# A helical minibinder against a bacterial pPIWI-associating nuclease domain

A binder at this site had to cover leucine and aromatic side chains while also accommodating the acidic groups and exposed backbone beside them. Nonpolar surfaces benefit from being shielded from water, but polar groups pay for burial unless they find a partner. The site, spread over helices, strands and loops, belongs to a bacterial protein annotated as a predicted pPIWI-associating nuclease group 2 domain-containing protein.

Target sequence, possibly one domain of the protein: MDDKNRMLRRKIVVAVQATDYQDTQAWSDLDLLSTSTQIDTVETFENEIRFEGDQFQGPLTWYVVLRYGMNTDDPLETSESFPGTFHGRVVDSEPVIDDMTVDTSSFHGEIADHDASDF

Starting design, a 64-residue minibinder: PPLSAEEKKQVIDEVVHTNLRAGLDRVRREQGGVLDDPGVYRDAVRGFVRQNRRLAMALIRAAQ

This is the structural model for those sequences.
Amino acid sequence: MDDKNRMLRRKIVVAVQATDYQDTQAWSDLDLLSTSTQIDTVETFENEIRFEGDQFQGPLTWYVVLRYGMNTDDPLETSESFPGTFHGRVVDSEPVIDDMTVDTSSFHGEIADHDASDF
Amino acid sequence: PPLSAEEKKQVIDEVVHTNLRAGLDRVRREQGGVLDDPGVYRDAVRGFVRQNRRLAMALIRAAQ
């Protein structure tokens, strides 16, 4: 039981890391952050994956590079990180990632208290 | 008519990059060599990016 869940958790982490991130809902939010957004890496948290029946979900952290003015003589970049989630299903004992999300609200500043809390 | 995703990205890029350059130039004029410290420079860039993305998003919403 514990070994079976451990192996499934590892398979899920591998599946998350093998996902084409541009096919996920998270990409639509990350792509809007700059004209040349790059996903650097995705951190997964194997022990925080939750199961409900044949479905699973878990947290992750997106590490990205945002780039501006790439067609100019003075391009600028900054690194950011954002929390997110993934979810999926187990089909024939194999994980299938259904989608991945990101929360970029800390960066957009649509909530005014972000300015007050930065320093 | 709503802007396409690509048009939104171009507005964001223009607002952020143009105003970031202007903001960094103003800091150099008013505070001398403070941006020569790499940590100060990085924090300034991040702050200007965040501020100007808010401006760009507000402009996009107003245009719709």

Structures and outcomes were computed, not measured, with each change in binding reflecting how a model rated that variant's predicted interface.

At the start, the binder's first helix ran from the target's Asp31 and Leu32, past Tyr68, to Asp74 and Leu76. Its second helix faced the target's Glu80, Phe107 and His108. Each trial was built on the best design so far and compared with it.

## The rim and the anchors of the two helices

Trial 1, R54L, was predicted to be harmless, with no real change in binding. The binder's Arg54, on the second helix, only grazed the target's His108, Gly109 and Asp115, and leucine made no lasting contact at all. There was apparently little to lose here, and the starting design was kept.

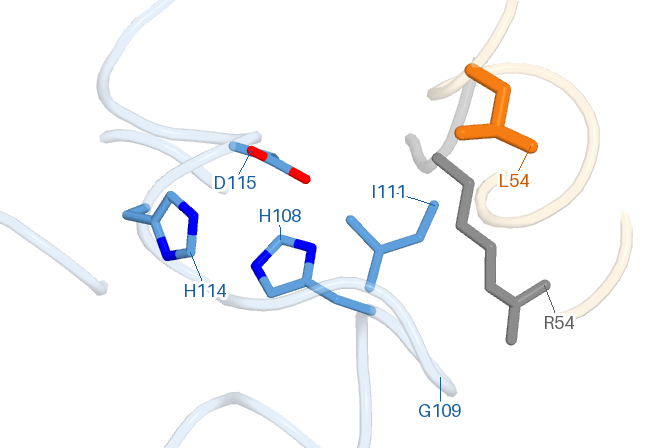
R54L near the target's His108, Gly109 and Asp115, with the old side chain in gray, the new one in orange and target residues in blue. These views use one predicted model apiece and draw its polar contacts as dashes; the text counts only contacts that most of the models share.

Trial 2 made K9R/V49T, which was expected to be a weaker binder. On the first helix, Lys9 had lain against the target's Asp31, Leu32 and Thr35, forming a salt bridge with Asp31. On the second, Val49 had packed against the target's Tyr68 and Phe107. The variant could not be placed reliably. A bulkier charged tip at position 9 or a hydroxyl among aromatic rings at 49 could each have been responsible, and neither was carried forward.

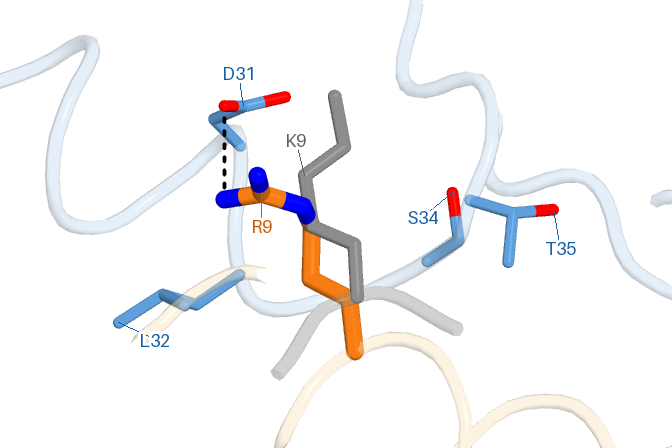
K9R beside the target's Asp31, Leu32 and Thr35.

In trial 3, R54Q was predicted to be harmless but brought no gain, so arginine stayed. Glutamine brushed the target's His108 and Gly109 much as arginine had. Together with the leucine result, this suggested that the starting design did not depend on a charge at position 54.

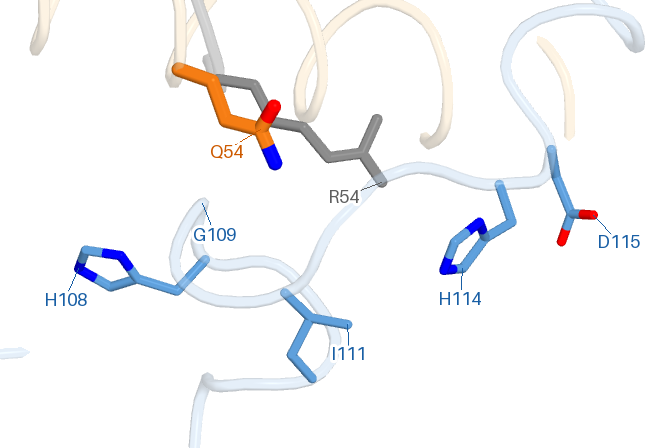
R54Q near the target's His108, Gly109 and Asp115.

## The first helix along Thr35 and the loop after Tyr68

D13E, in trial 4, was predicted to be harmful and was dropped. The binder's Asp13 had hydrogen-bonded to the target's Thr35 and the backbone of Gly69 while resting against Thr35 and Tyr68. With glutamate, no dependable arrangement of the complex emerged. Since the charge was unchanged, the likely problem was geometry: an extra methylene could carry the carboxylate past its partners.

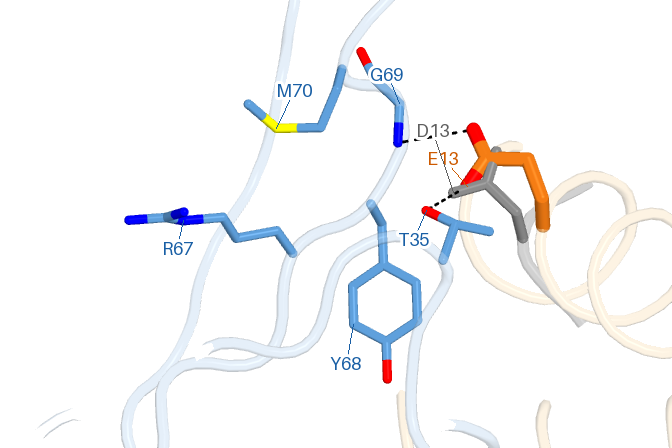
D13E among the target's Thr35, Tyr68 and Gly69.

Trial 5 introduced H17R one helical turn along, and the result was expected to be a weaker binder. His17 had nestled among the target's Tyr68, Gly69, Thr72 and Leu76, with a hydrogen bond to the backbone of Asp74. The arginine variant's position on the target was uncertain, but a long, flexible side chain may have been a poor substitute for a flat ring, even near an acidic loop. Histidine was retained.

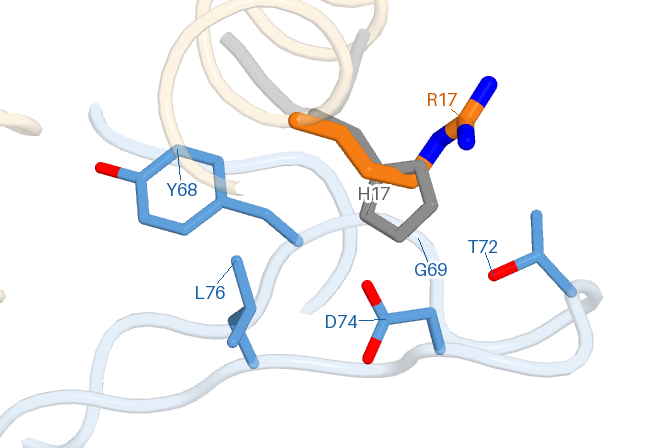
H17R with the target's Tyr68, Thr72, Asp74 and Leu76.

The pair K9N/V45K, in trial 6, was predicted to be harmful and was set aside. Asparagine could not reproduce the salt bridge from Lys9 to the target's Asp31, while lysine added length and charge on the second helix, where Val45 had scarcely reached the target's Glu77. With no trustworthy model of the complex and both changes made at once, the loss could not be assigned to either.

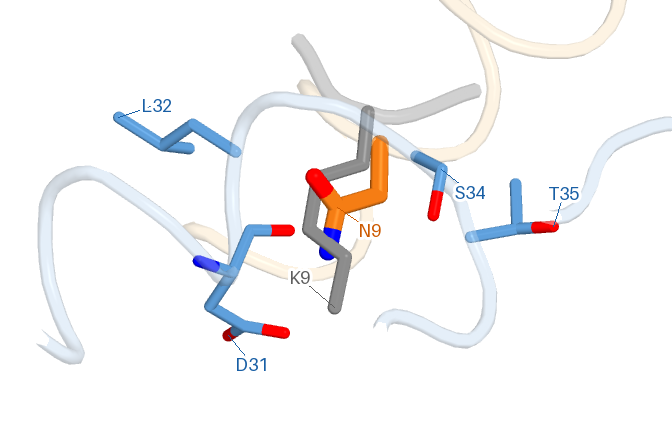
K9N beside the target's Asp31, Leu32 and Thr35.

Trial 7 combined I12W/H17N and was expected to give a weaker binder. Ile12 had been in only glancing contact with the target's Leu32, Leu33 and Tyr68, and the variant found no convincing way to sit. Tryptophan may have been too large for that gap, or asparagine too small to replace the packing of the His17 ring. Neither replacement was kept.

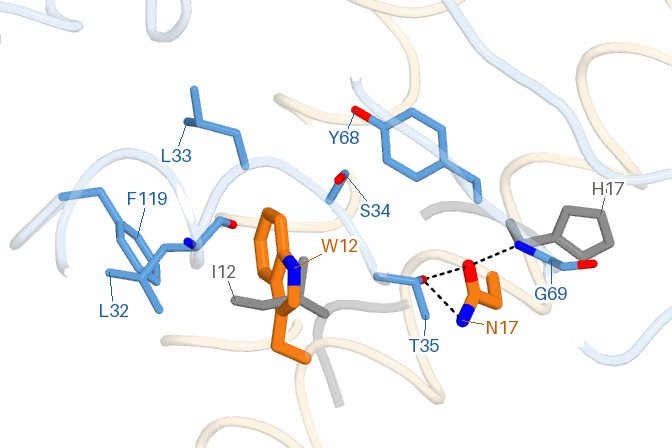
I12W/H17N with the target's Leu32, Leu33, Tyr68 and Gly69.

For H17Y, in trial 8, the prediction was a harmless replacement with about the same binding. Tyrosine preserved the packing against the target's Tyr68, Gly69, Thr72 and Leu76 and the hydrogen bond to the Asp74 backbone. It also leaned on Asp74 and hydrogen-bonded to Thr72, while the binder's Arg21 shifted its packing from Asp74 to Leu76. These additions brought no clear advantage, so histidine stayed. Set beside arginine and asparagine, the result suggested a preference for a ring that can also form hydrogen bonds.

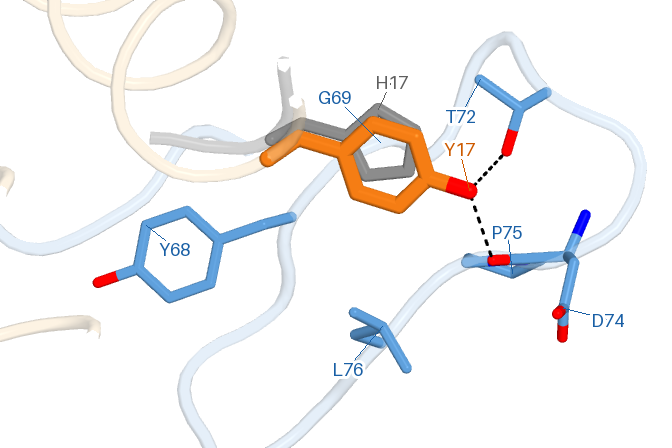
H17Y among the target's Tyr68, Thr72, Asp74 and Leu76.

## Polar contacts at Glu80 and Thr35

Trial 9, V45H/R50Y, was predicted to be harmful and went no further. On the second helix, Arg50 had formed a salt bridge with the target's Glu80 and lain against Phe107, whereas Val45 had hardly any contact. The modelled complex was too uncertain to show what the new rings did. Losing the salt bridge was a plausible cost, although the larger side chain at position 45 could also have contributed.

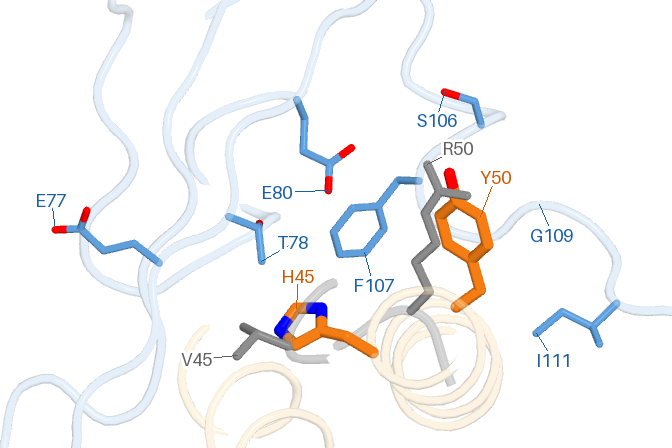
V45H/R50Y near the target's Glu77, Thr78, Glu80 and Phe107.

With D13L in trial 10, the design was expected to be a weaker binder, and aspartate stayed. No reliable binding geometry was found. A leucine side chain cannot make the hydrogen bonds that Asp13 made to the target's Thr35 and Gly69. Taken with glutamate, this implied that the position needed both polarity and a short reach.

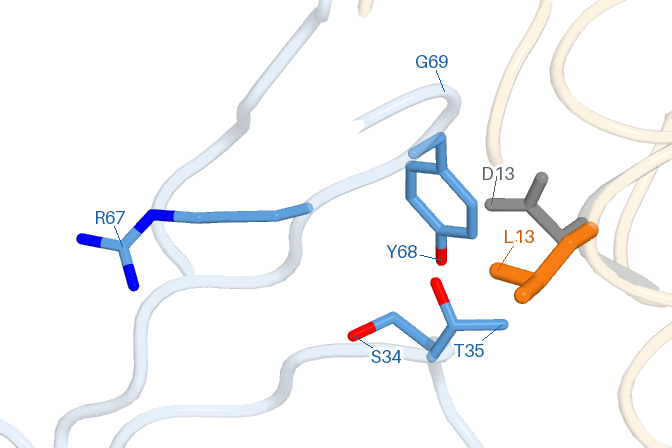
D13L, laid onto the earlier design's pose, near the target's Thr35, Tyr68 and Gly69.

## The first helix at Asp74 and Leu76

Trial 11 made L20T/R21Q, which was predicted to be very helpful. Leu20 had rested on the target's Leu76, and the smaller threonine kept that contact. Arg21 had formed a salt bridge with the target's Asp74; glutamine instead hydrogen-bonded to that residue's backbone and packed against both Asp74 and Leu76. Elsewhere, the binder's His17 gained hydrogen bonds to the target's Thr72 and Asp74, and Arg53 gained a salt bridge to Glu80, though Val49 lost its packing on Phe107.

The shorter side chains may have let the helix settle more snugly against the loop, but their separate contributions were not tested. This variant became the best design so far, and both replacements were carried forward.

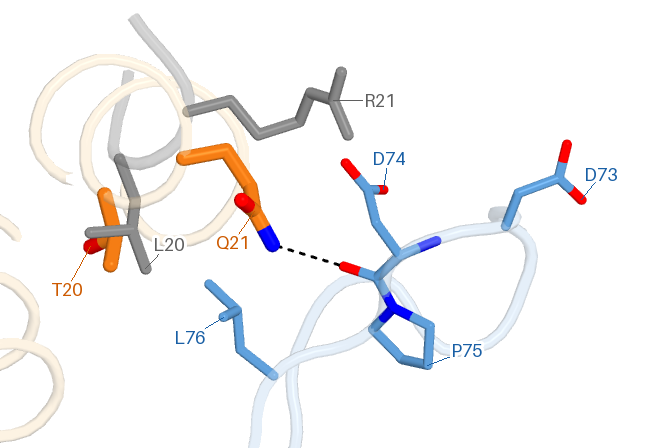
L20T/R21Q beside the target's Asp74, Pro75 and Leu76.

## The target's helices around Leu32 and Phe107

D13Y/R53K, in trial 12, was predicted to be very harmful and was not kept. In the best design so far, Arg53 paired with the target's Glu80, hydrogen-bonded to the backbone of Ser106 and Phe107, and lay against Phe107. The variant had no well-defined placement. Lysine offers fewer ways to form such bonds, and tyrosine seemed ill suited to the short polar reach at position 13, so either could have done the damage.

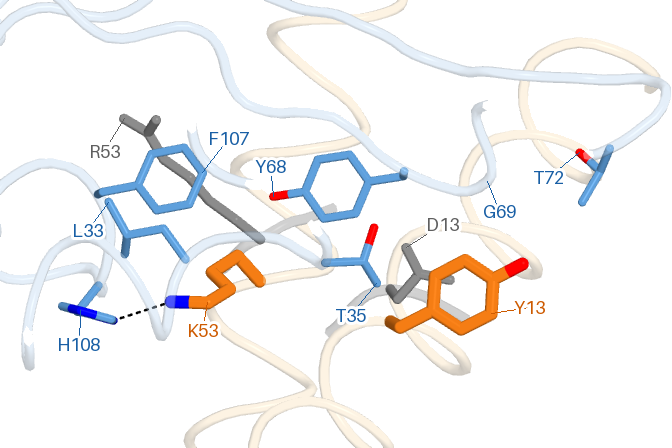
D13Y/R53K with the target's Thr35, Gly69, Phe107 and His108.

Trial 13 produced K9Y/T20M, expected to be a much weaker binder, and it was discarded. Tyrosine removed the charge that had paired with the target's Asp31, and methionine put a longer side chain back beside the target's Leu76. Both were reasonable suspects, but the complex was modelled too uncertainly to choose between them.

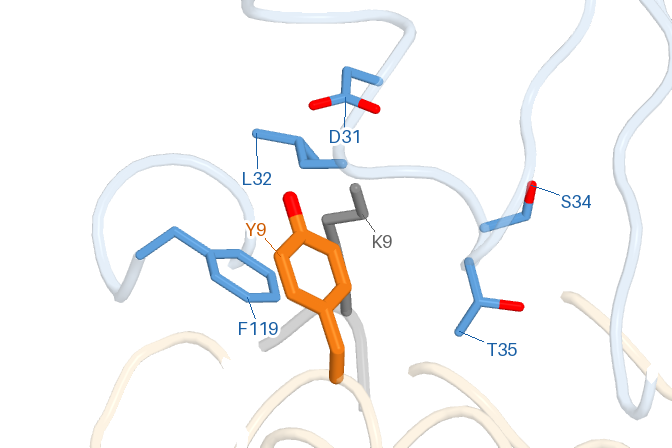
K9Y beside the target's Asp31, Leu32 and Thr35.

In trial 14, K9E/D13T was predicted to be strongly harmful. Glu9 touched only the target's Leu32, and the former salt bridge to Asp31 gave way to a possible repulsion. Thr13 packed against the target's Ser34 and Tyr68 without the hydrogen bonds to Thr35 and Gly69. Farther away, the binder's His17 lost its bond to Thr72 and Arg53 its salt bridge to Glu80. New contacts from Val49 and Arg53 to the target's Phe107 and His108, respectively, evidently did not compensate, and the pair was dropped.

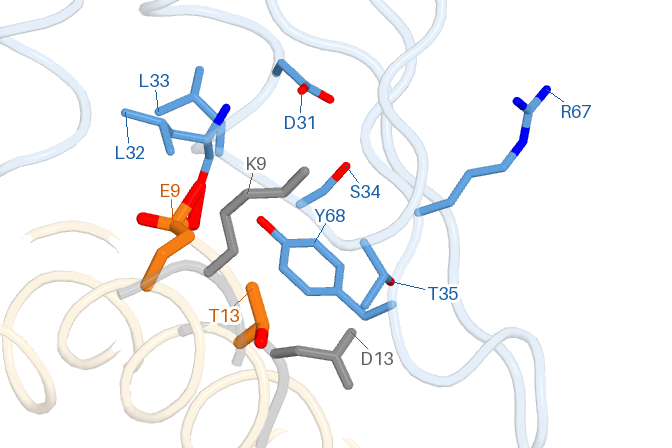
K9E/D13T among the target's Asp31, Leu32, Ser34, Thr35 and Tyr68.

R53F, the replacement in trial 15, was expected to make a much stronger binder. Phenylalanine gave up arginine's salt bridge and backbone hydrogen bonds and packed against the target's Leu33, Phe107 and His108. The binder's Val49 and Arg50 both came to rest on Phe107, and its Arg54 gained a hydrogen bond to the backbone of the target's Ser106. This largely nonpolar patch probably suited an aromatic ring better than a charge that had to shed water. With Phe53 added, the variant became the best design so far.

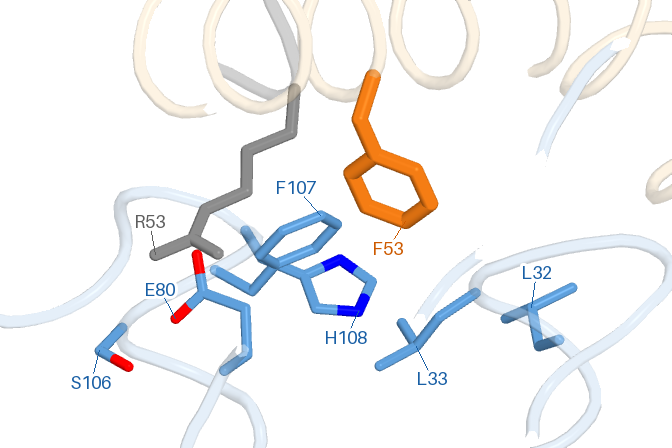
R53F among the target's Leu33, Glu80, Phe107 and His108.

## The strand at Glu77 and Thr78

Trial 16, V45W, was predicted to be very harmful, so valine stayed. Val45 had only skimmed the target's Glu77 and Thr78, whereas tryptophan pressed against Glu77. The binder's Val49 lost contact with Thr78. At the target's Asp74, His17 lost a hydrogen bond and Gln21 traded packing for one. The large ring may have wedged the binder out of its earlier fit.

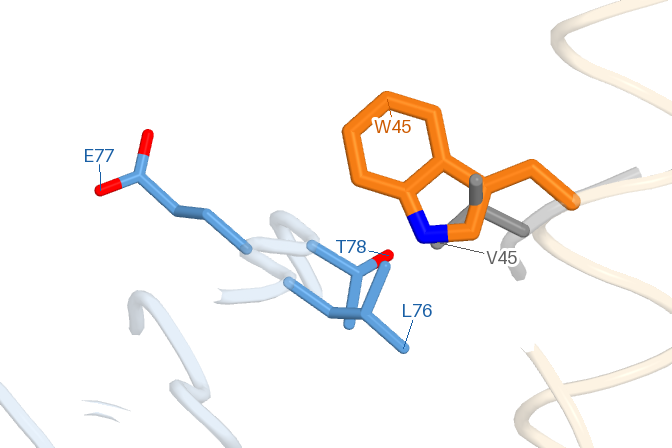
V45W beside the target's Leu76, Glu77 and Thr78.

## The interface as a whole

The best design overall carried L20T/R21Q/R53F. It was expected to be a much stronger binder than the start, and its interface was modelled with confidence.

Final sequence: PPLSAEEKKQVIDEVVHTNTQAGLDRVRREQGGVLDDPGVYRDAVRGFVRQNFRLAMALIRAAQ

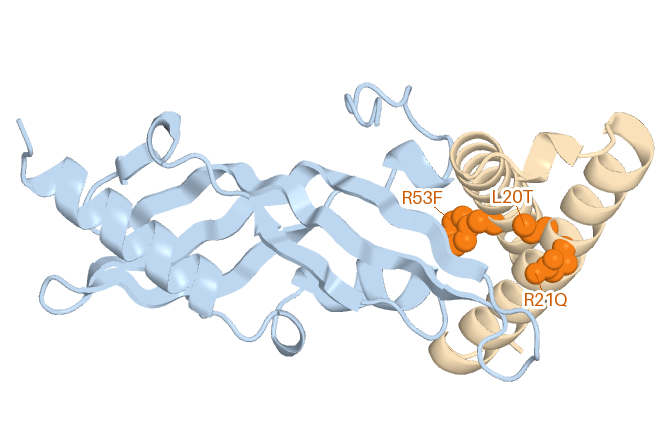
The final complex, with the target in pale blue, the binder in pale orange and the side chains from L20T/R21Q/R53F as orange spheres.

On the binder's first helix, the predictions favored a short aspartate at 13 for the target's Thr35 and Gly69, and a hydrogen-bonding ring, histidine or tyrosine, at 17. Threonine and glutamine were favored together at 20 and 21, against the target's Leu76 and Asp74. Lysine at 9 appeared worth keeping opposite the target's Asp31, although it was never changed alone. Ile12 and Val16 supplied nonpolar packing on the target's Leu32 and Tyr68.

On the second helix, they favored phenylalanine at 53 for the patch formed by the target's Leu33, Phe107 and His108. The binder's Val49 packed alongside it, and Arg46 and Arg50 paired with the target's Glu80. Position 54 was tolerant in the starting design, but was not retested once its arginine had engaged the target's backbone.

The changes to avoid, by these predictions, were a longer or nonpolar side chain at 13, arginine at 17 and a bulky one at 45. Despite its acidic residues, the site appeared to favor positive charge only in particular places, and both predicted gains came from variants in which an arginine gave way to a neutral residue.